Designing an antibody Fv against a cupin domain-containing protein

A lone arginine stands out among the prolines, threonines and acidic residues of this binding site, on a cupin domain-containing protein from Pseudomonadota. Every structure here, and every gain, loss or tie in binding, is computed rather than measured.

Target: MVTFPPNGYTPAHRHPGSVNAVVLEGTVRSQMEGGPPTAYTVGQTWFEAPRALHMFAENPDPVHPAKLLATFVADTNCGPLMLPPDEN

Starting binder: VH: QVQLQQSGAELVRPGTSVKISCKASGYDFTDHYAGWVKQRPGHGLEWIGDIFPGIGYINYNEKFKGKATLTADTSSSTAYMQLSSLTSEDSAVYFCATAYGGDNYWGQGTTLTVSS VL: DIQMTQSSSSFSVSLGDRTTITCKASEDINGSAAWFQQKPGNAPRLLISGASNLQTGVPSRFSGSGSGKDYTLSITSLQTEDVATYYCQQYSTRLATFGGGTKLEIK

Co-folded model of the target and the binder:
């Protein structure tokens, strides 16, 4: 469970495995590399392929928090689940 | 640059209605909430509600249901708040706000004075 | 509703001093606290979210701490531009609520 405070923001990052995210409360605006920024509301989902660049995620609401469920699928002993945007 | 420009001060009589506007620029208006806050001397800040213009989703503080009506016009990038059945309790400064890029941005405020 | 109480309505402090502003929630808010600065005639400005996360562009002399029901905003090396009213806010529930504010004045 990931909670975004009002105005919450996650800068660019990657994951060692895949991620499926579903919005449970509020709205999360998210952009994967190669695609447009997209606002996801309750019940909507997005997918992050292994090591794909997640440009940012933000809560575009100054008043209410947002919540999402992030499901990771990664190899055993894959190291940190959050990787920097430039792996080299 | 993200900017929110609100309509000017209002002096109105009790029992009437008023509509305050909040014009947005510098971001995608449809993808960000427009929130509304009431500020009275001695009462601090109170959240009224917010609207997500892209799909017209609205959240109200229950205290303001029936008092405030939130709308948005995506073609003009403008959020509106209508206050009805005005009383002296509605005299306040009203702000609109949005969240962008990890920060918040506010309009300049609209002073409403309800006077007999 | 979760009530946020700021026990002091105003402080007088000297330039360069450290000061703290406290806020107490009526229920455990699990770190879902924010602090806002508002100068006369201006809109509020977000300083801190998540109890301790400083917003971009906010001077490092501001800091926040707390857990459960008890939260503090600290300002070190007070400057003239820090004269303002400071509000805490909880966002643990869908109904976000603000404290009553604490006005900071220079002696």
């Amino acid at each position: 469970m990931v909670t975004f405070p009002p105005n919450g923001y996650t800068p660019a990052h990657r994951h060692p495995g895949s991620v499926n995210a579903v919005v449970l409360e509020g709205t999360v605006r998210s952009q994967m590399e190669g695609g447009p920024p997209t606002a996801y509301t309750v019940g909507q989902t997005w997918f992050e392929a292994p090591r794909a660049l997640h440009m940012f995620a933000e809560n575009p609401d100054p008043v209410h928090p947002a919540k999402l469920l992030a499901t990771f699928v990664a190899d055993t002993n894959c190291g940190p689940l959050m990787l920097p945007p430039d792996e080299n | 640059q993200v900017q929110l420009q609100q309509s000017g001060a209002e002096l109105v009589r009790p029992g009437t209605s008023v509509k305050i506007s909040c014009k947005a620029s510098g971001y995608d208006f449809t993808d960000h909430y427009a929130g509304w806050v009431k500020q009275r001397p001695g009462h601090g800040l109170e959240w009224i509600g917010d609207i997500f213009p892209g799909i017209g989703y609205i959240n109200y503080n229950e205290k303001f249901k029936g008092k405030a009506t939130l709308t948005a016009d995506t073609s003009s990038s403008t959020a509106y708040m209508q206050l009805s059945s005005l009383t002296s309790e509605d005299s306040a400064v009203y702000f609109c706000a949005t969240a962008y890029g990890g920060d918040n941005y506010w309009g300049q405020g609209t002073t409403l004075t309800v006077s007999s | 509703d979760i009530q946020m109480t700021q026990s002091s309505s105003s402080f007088s402090v000297s330039l360069g001093d450290r000061t703290t502003i406290t806020c107490k929630a009526s229920e455990d808010i699990n770190g879902s606290a924010a602090w806002f600065q508002q100068k006369p005639g201006n809109a509020p400005r977000l300083l801190i979210s998540g109890a301790s996360n400083l917003q971009t562009g906010v001077p490092s002399r501001f800091s926040g701490s707390g857990s459960g029901k008890d939260y503090t905003l600290s300002i070190t090396s007070l400057q003239t531009e820090d004269v303002a009213t400071y509000y805490c806010q909880q966002y643990s529930t869908r109904l976000a609520t603000f404290g009553g504010g604490t006005k900071l004045e220079i002696k």

Numbering runs sequentially along each chain, not by an antibody scheme. At the start, heavy-chain Asp31 forms a salt bridge with that arginine, target Arg29, while both binder chains meet the target loop from Pro60 to Pro65. Each trial makes its swaps in the parent sequence, the best design so far.

Trial 1. Good or bad for binding: heavy-chain Asn104→Pro + light-chain Ser32→Glu + light-chain Ala96→Val?

Result: Good, by prediction, and all three swaps carry forward. Light-chain Val96 packs against target Val63, which alanine only grazed, so better hydrophobic contact may contribute. Heavy-chain position 104 still meets target Asn7, though light-chain Leu46 no longer does. Light-chain position 32 has no steady contact either way.

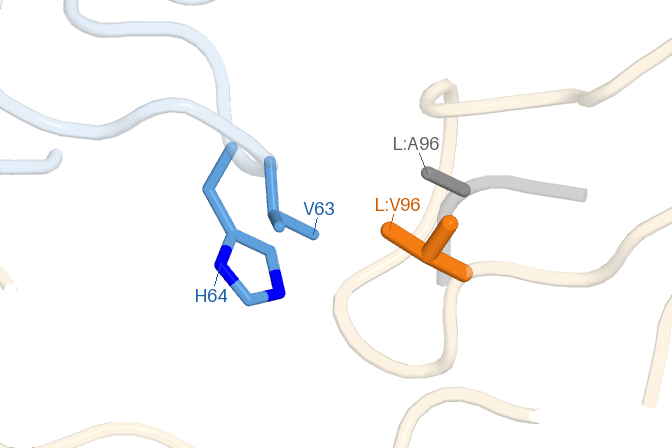
Light-chain Ala96→Val, with the old side chain gray, the new one orange, and target Val63 and His64 blue. Throughout, dashed lines are the polar contacts of just the one model drawn; only those that persist from model to model count as bonds in the text.

Trial 2. What is the impact on binding strength of heavy-chain Asp31→Tyr + Tyr33→Phe + Gly101→Leu?

Result: Predicted strength decreases sharply, and the binder cannot be placed reliably. Tyrosine lacks the charge that paired with target Arg29, and phenylalanine has no hydroxyl to offer target Thr27. Either loss could matter.

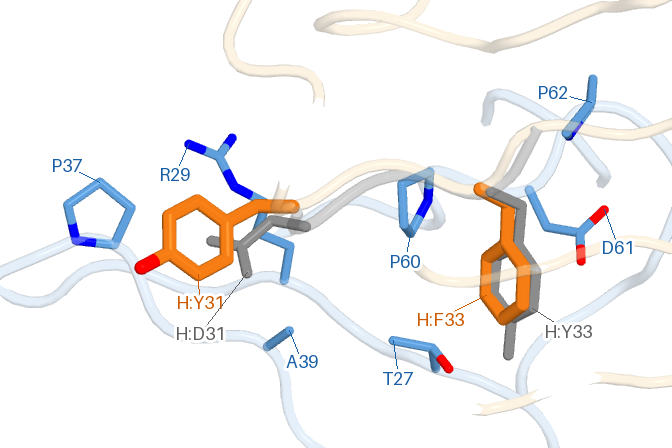
Heavy-chain Asp31→Tyr + Tyr33→Phe with target Thr27, Arg29 and Pro60.

Trial 3. How would you characterise the effect of heavy-chain Thr98→Ile + light-chain Tyr91→Ser?

Result: Unfavourable: modelled binding suffers. Light-chain Tyr91 lay against target Pro6 and Pro65, whereas serine reaches only Pro6. Aromatic rings stack well on prolines, making the lost ring a plausible cause. Heavy-chain position 98 stays marginal.

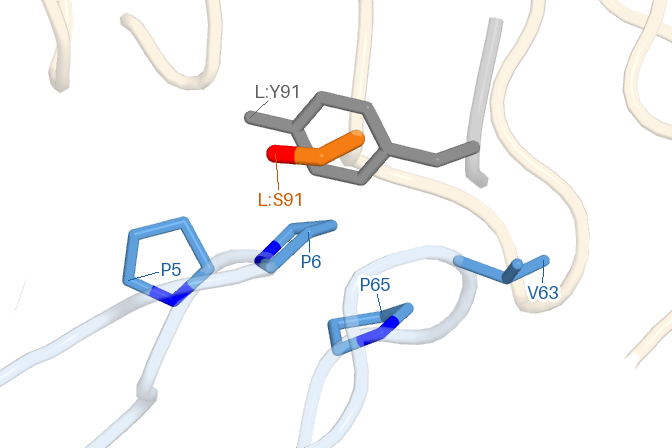
Light-chain Tyr91→Ser with target Pro5, Pro6 and Pro65.

Trial 4. Would heavy-chain Phe52→Leu + heavy-chain Ala99→Pro + light-chain Thr93→Met + light-chain Val96→Gly bind less well than the parent sequence?

Result: Yes, far less well by prediction, with no dependable pose. Heavy-chain Ala99 nestled between target Asn7 and Pro60 to Pro62, where proline might distort the binder's loop. Light-chain Gly96 also has no side chain to cover target Val63.

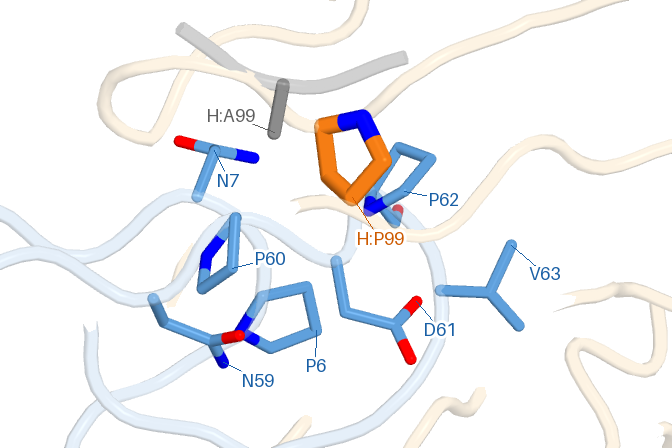
Heavy-chain Ala99→Pro laid onto the parent's pose, with target Asn7 and Pro60 to Pro62.

Trial 5. Consider heavy-chain Asp31→Trp + Thr98→Ile. Does it raise, lower or preserve binding?

Result: It lowers predicted binding. Tryptophan gives up the salt bridge to target Arg29 and only brushes that patch, suggesting that bulk cannot replace charge. The isoleucine makes little contact, but it appears in trial 3 too and may share the blame.

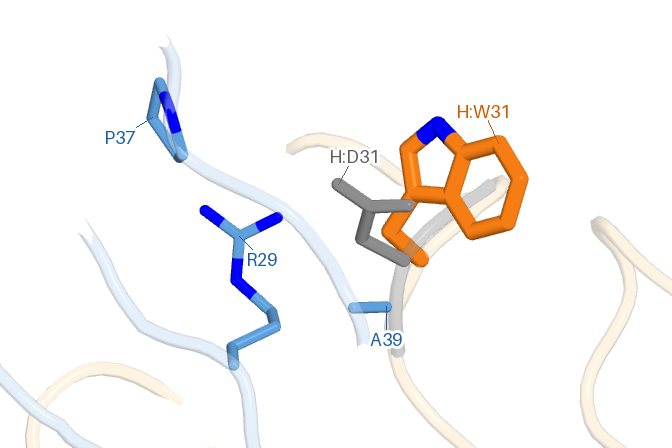
Heavy-chain Asp31→Trp with target Arg29, Pro37 and Ala39.

Trial 6. Good or bad for binding: heavy-chain Gly101→Asp + Pro104→Asn?

Result: Bad, by a large computed margin. In CDR-H3, Asp101 keeps the backbone hydrogen bond to target Glu58 but brings a negative charge near that acid, which may repel it. Asn104 only skims target Asn7, where proline packed.

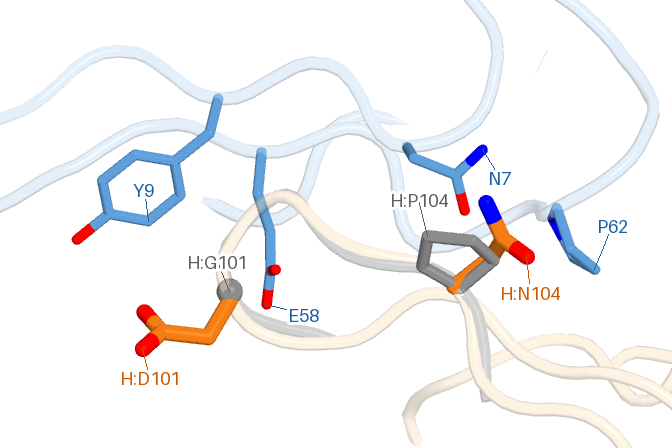
Heavy-chain Gly101→Asp + Pro104→Asn with target Asn7, Glu58 and Pro62.

Trial 7. What do heavy-chain Asp31→Glu + Phe52→Trp do to binding strength?

Result: Predicted strength falls steeply, and the pose becomes uncertain. Both swaps keep their chemical class but add size, so the fit against target Arg29, Thr27 and Ala39 may leave little spare room.

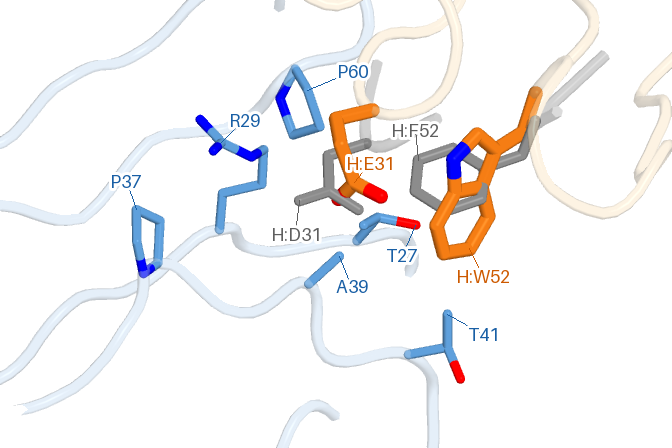
Heavy-chain Asp31→Glu + Phe52→Trp with target Thr27, Arg29 and Ala39.

Trial 8. What is the effect of heavy-chain Phe52→His + Gly102→Ser?

Result: Unfavourable: binding is expected to suffer. In CDR-H2, the more polar histidine loses phenylalanine's packing against target Thr27 and Ala39. The serine gains contact with target Tyr9, apparently without compensating.

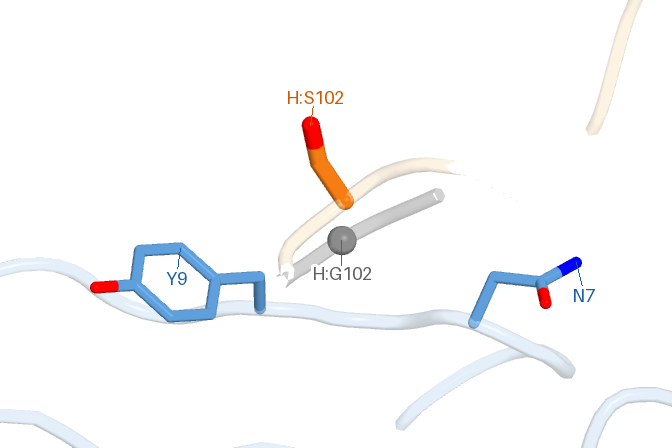
Heavy-chain Gly102→Ser with target Asn7 and Tyr9.

Trial 9. Would heavy-chain Tyr33→Arg + light-chain Tyr91→Arg bind less well than the parent sequence?

Result: Yes, much less well in the prediction, which settles on no trustworthy pose. The heavy-chain ring covered target Thr27, Pro60 and Asp61, and the light-chain ring covered target Pro6 and Pro65. Flexible, charged arginines probably replace those flat surfaces poorly.

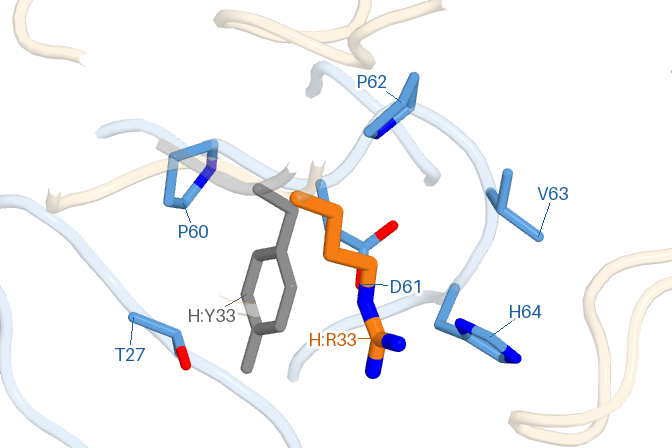
Heavy-chain Tyr33→Arg laid onto the parent's pose, with target Thr27, Pro60 and Asp61.

Trial 10. Consider heavy-chain Asp50→Ile + heavy-chain Phe52→Ser + heavy-chain Pro104→Leu + light-chain Tyr91→Trp. Does it raise, lower or preserve binding?

Result: It greatly lowers modelled binding. Replacing heavy-chain Asp50 removes a like charge near target Asp61, but also a hydrogen-bond partner for target His64. With three packing residues changed as well and no reliable pose, the cause is unresolved.

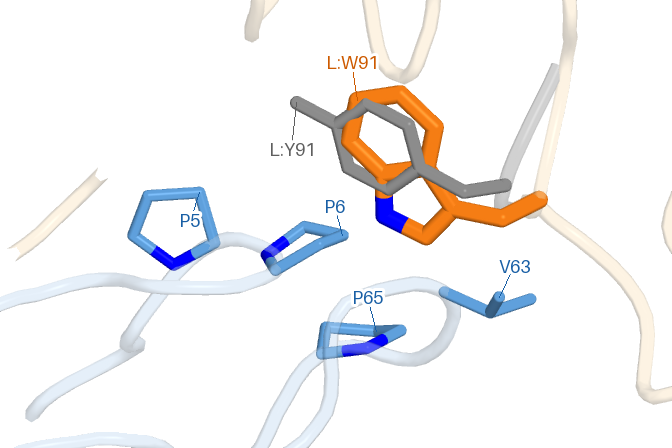
Light-chain Tyr91→Trp laid onto the parent's pose, with target Pro5, Pro6 and Pro65.

Trial 11. Good or bad for binding: heavy-chain Tyr33→Arg + light-chain Thr93→Lys + light-chain Val96→Ile?

Result: Bad, as computed. Heavy-chain Arg33 gains a salt bridge to target Asp61 and keeps the backbone bond to Pro60, but loses the hydrogen bond to Thr27 and the packing on Thr27 and Pro60. The ring's contacts seem worth more than the new charge pair. Light-chain Ile96 adds contact with target His64, which light-chain Lys93 hardly reaches.

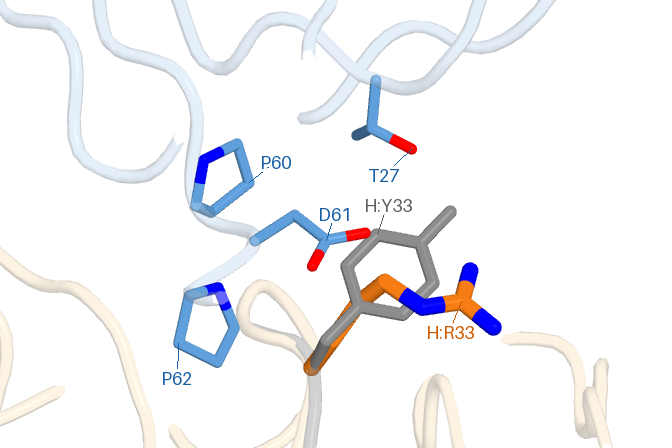
Heavy-chain Tyr33→Arg with target Thr27, Pro60 and Asp61.

Trial 12. How does binding strength respond to heavy-chain His32→Tyr + heavy-chain Gly101→Leu + light-chain Gln55→Thr + light-chain Val96→Ser?

Result: Predicted strength decreases greatly. Yet heavy-chain Tyr32 adds hydrogen bonds to target Arg29 and Glu58, and heavy-chain Leu101 reaches target Tyr9. Light-chain Ser96 trades packing on target Val63 for a bond to its backbone. Lost hydrophobic contact, or lost glycine flexibility, may outweigh the additions.

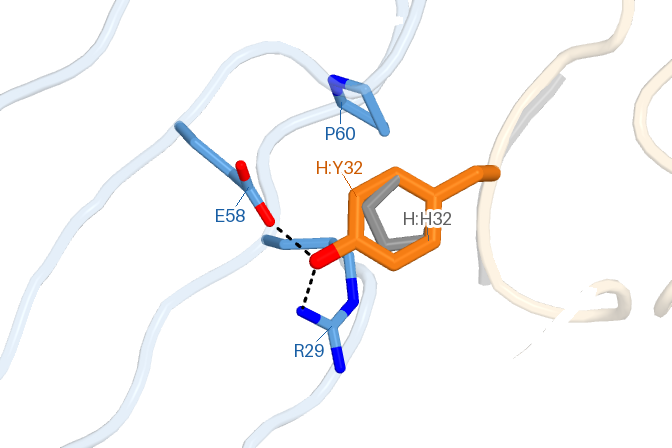
Heavy-chain His32→Tyr with target Arg29, Glu58 and Pro60.

Trial 13. How would you characterise heavy-chain His32→Leu + light-chain Gln55→Ile + light-chain Tyr91→Phe?

Result: Very unfavourable: computed binding suffers badly. Heavy-chain Leu32 loses histidine's hold on target Arg29 and Pro60, and neighbouring Tyr33 loses its hydrogen bonds to target Thr27 and Pro60. Light-chain Phe91 still covers the target prolines, so a disturbed CDR-H1 is the likelier cause.

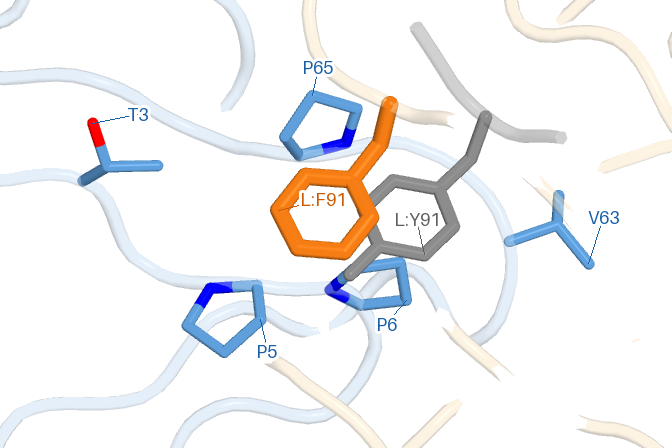
Light-chain Tyr91→Phe with target Pro5, Pro6 and Pro65.

Trial 14. Would heavy-chain Tyr100→His + light-chain Arg94→Pro bind less well than the parent sequence?

Result: No, it is predicted to bind better, and both swaps carry forward. Heavy-chain position 100 still grazes target Glu58, and light-chain position 94 keeps its backbone bond to target His64. The contacts do not explain the gain, though proline might steady CDR-L3.

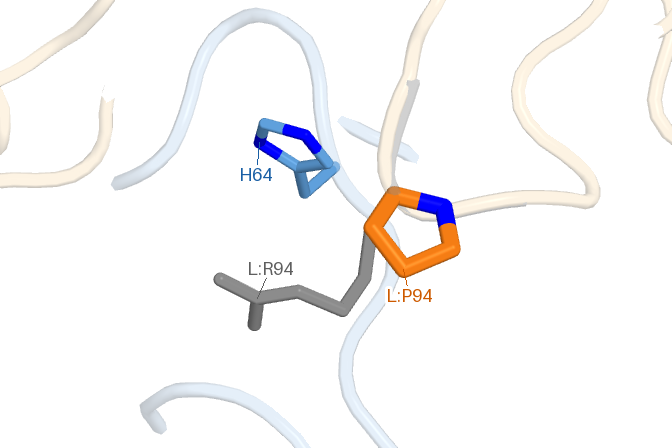
Light-chain Arg94→Pro with target His64.

Trial 15. Consider heavy-chain Tyr33→Gln + Tyr57→Ile + Ala99→Lys + Gly101→Ser. Does it raise, lower or preserve binding?

Result: It lowers predicted binding severely, leaving the pose in doubt. The swaps remove rings that met target Pro60 and Thr41, and lysine may be too long for alanine's place beside target Asn7 and Asp61.

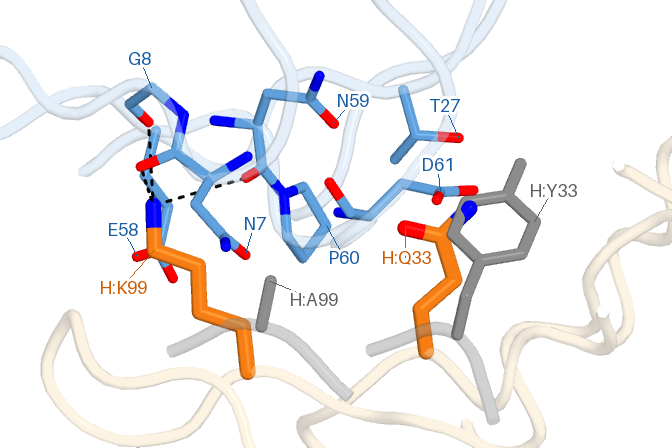
Heavy-chain Tyr33→Gln + Ala99→Lys laid onto the parent's pose, with target Asn7, Thr27, Pro60 and Asp61.

Trial 16. Good or bad for binding: heavy-chain Asp103→Arg + light-chain Ser92→Tyr?

Result: Bad, by prediction. Before and after, heavy-chain position 103 just brushes target Asn7 and light-chain position 92 has no lasting contact, so the interface offers no explanation.

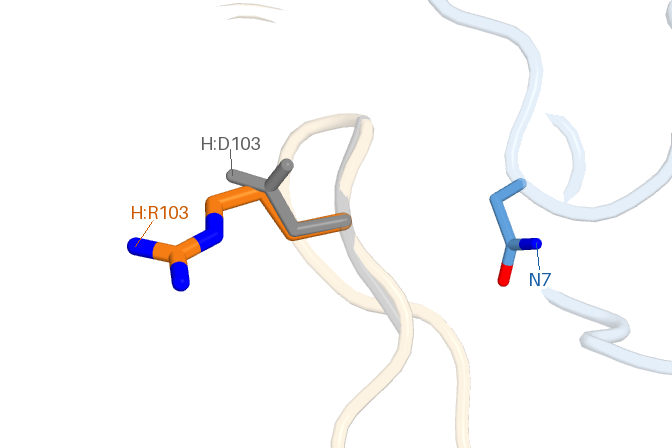
Heavy-chain Asp103→Arg with target Asn7.

Trial 17. What is the impact of heavy-chain Phe52→Leu + heavy-chain Gly54→Leu + heavy-chain Asp103→Arg + light-chain Leu95→Gln?

Result: Predicted binding strength increases, and all four swaps join the parent sequence. Heavy-chain Leu52 touches the target more lightly than phenylalanine did, but heavy-chain Leu54 now skims target Ala39 and heavy-chain Ile55 settles against target Thr41. A reseated CDR-H2 may be responsible, since the other two swaps leave their contacts unchanged.

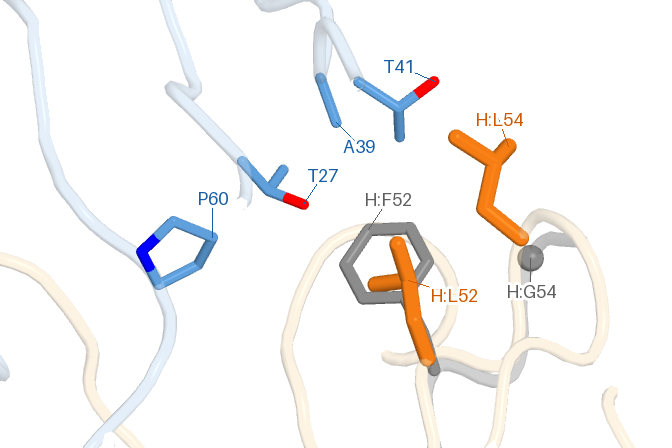
Heavy-chain Phe52→Leu + Gly54→Leu with target Thr27, Ala39 and Thr41.

Trial 18. What is the effect of heavy-chain Asp28→Thr + heavy-chain Leu52→Phe + light-chain Gly31→Asp?

Result: Neutral: modelled binding is about the same, and the parent sequence stays. Phenylalanine packs against target Thr27 and Thr41 while heavy-chain Ile55 loses Thr41, perhaps an even trade. The other swapped positions make little or no contact.

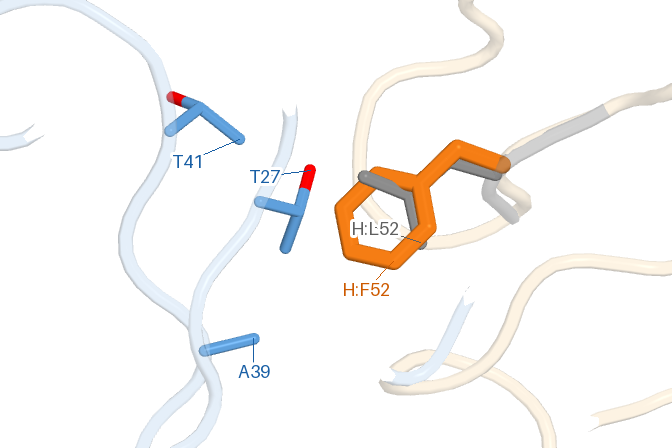
Heavy-chain Leu52→Phe with target Thr27, Ala39 and Thr41.

The best design combines the swaps of trials 1, 14 and 17. It has a confidently modelled interface and is predicted to bind far better than the starting binder.

Final binder: VH: QVQLQQSGAELVRPGTSVKISCKASGYDFTDHYAGWVKQRPGHGLEWIGDILPLIGYINYNEKFKGKATLTADTSSSTAYMQLSSLTSEDSAVYFCATAHGGRPYWGQGTTLTVSS VL: DIQMTQSSSSFSVSLGDRTTITCKASEDINGEAAWFQQKPGNAPRLLISGASNLQTGVPSRFSGSGSGKDYTLSITSLQTEDVATYYCQQYSTPQVTFGGGTKLEIK

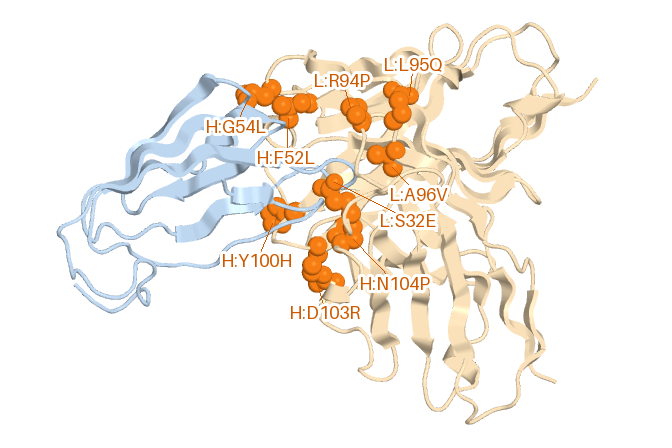
The final complex, with the target pale blue, the binder pale orange and side chains changed from the start as orange spheres.

What does this target want? No swap is tested alone, so each preference is an inference. In the heavy chain, the predictions favour a short acid at 31 for target Arg29, histidine at 32, and tyrosine at 33 spanning target Thr27 and Pro60. They favour small residues in CDR-H3, with Ala99 against the target's proline-rich loop and Gly101 beside target Glu58. CDR-H2 does best with hydrophobic side chains near target Thr27, Ala39 and Thr41, including leucine or phenylalanine at 52.

In the light chain, the predictions favour tyrosine at 91 against the target prolines, valine at 96 against target Val63, and a backbone bond from 94 to target His64, which proline preserves. They argue against enlarging heavy-chain positions 31, 99 and 101, placing an acid beside target Glu58, or trading aromatic and hydrophobic packing for extra polar bonds.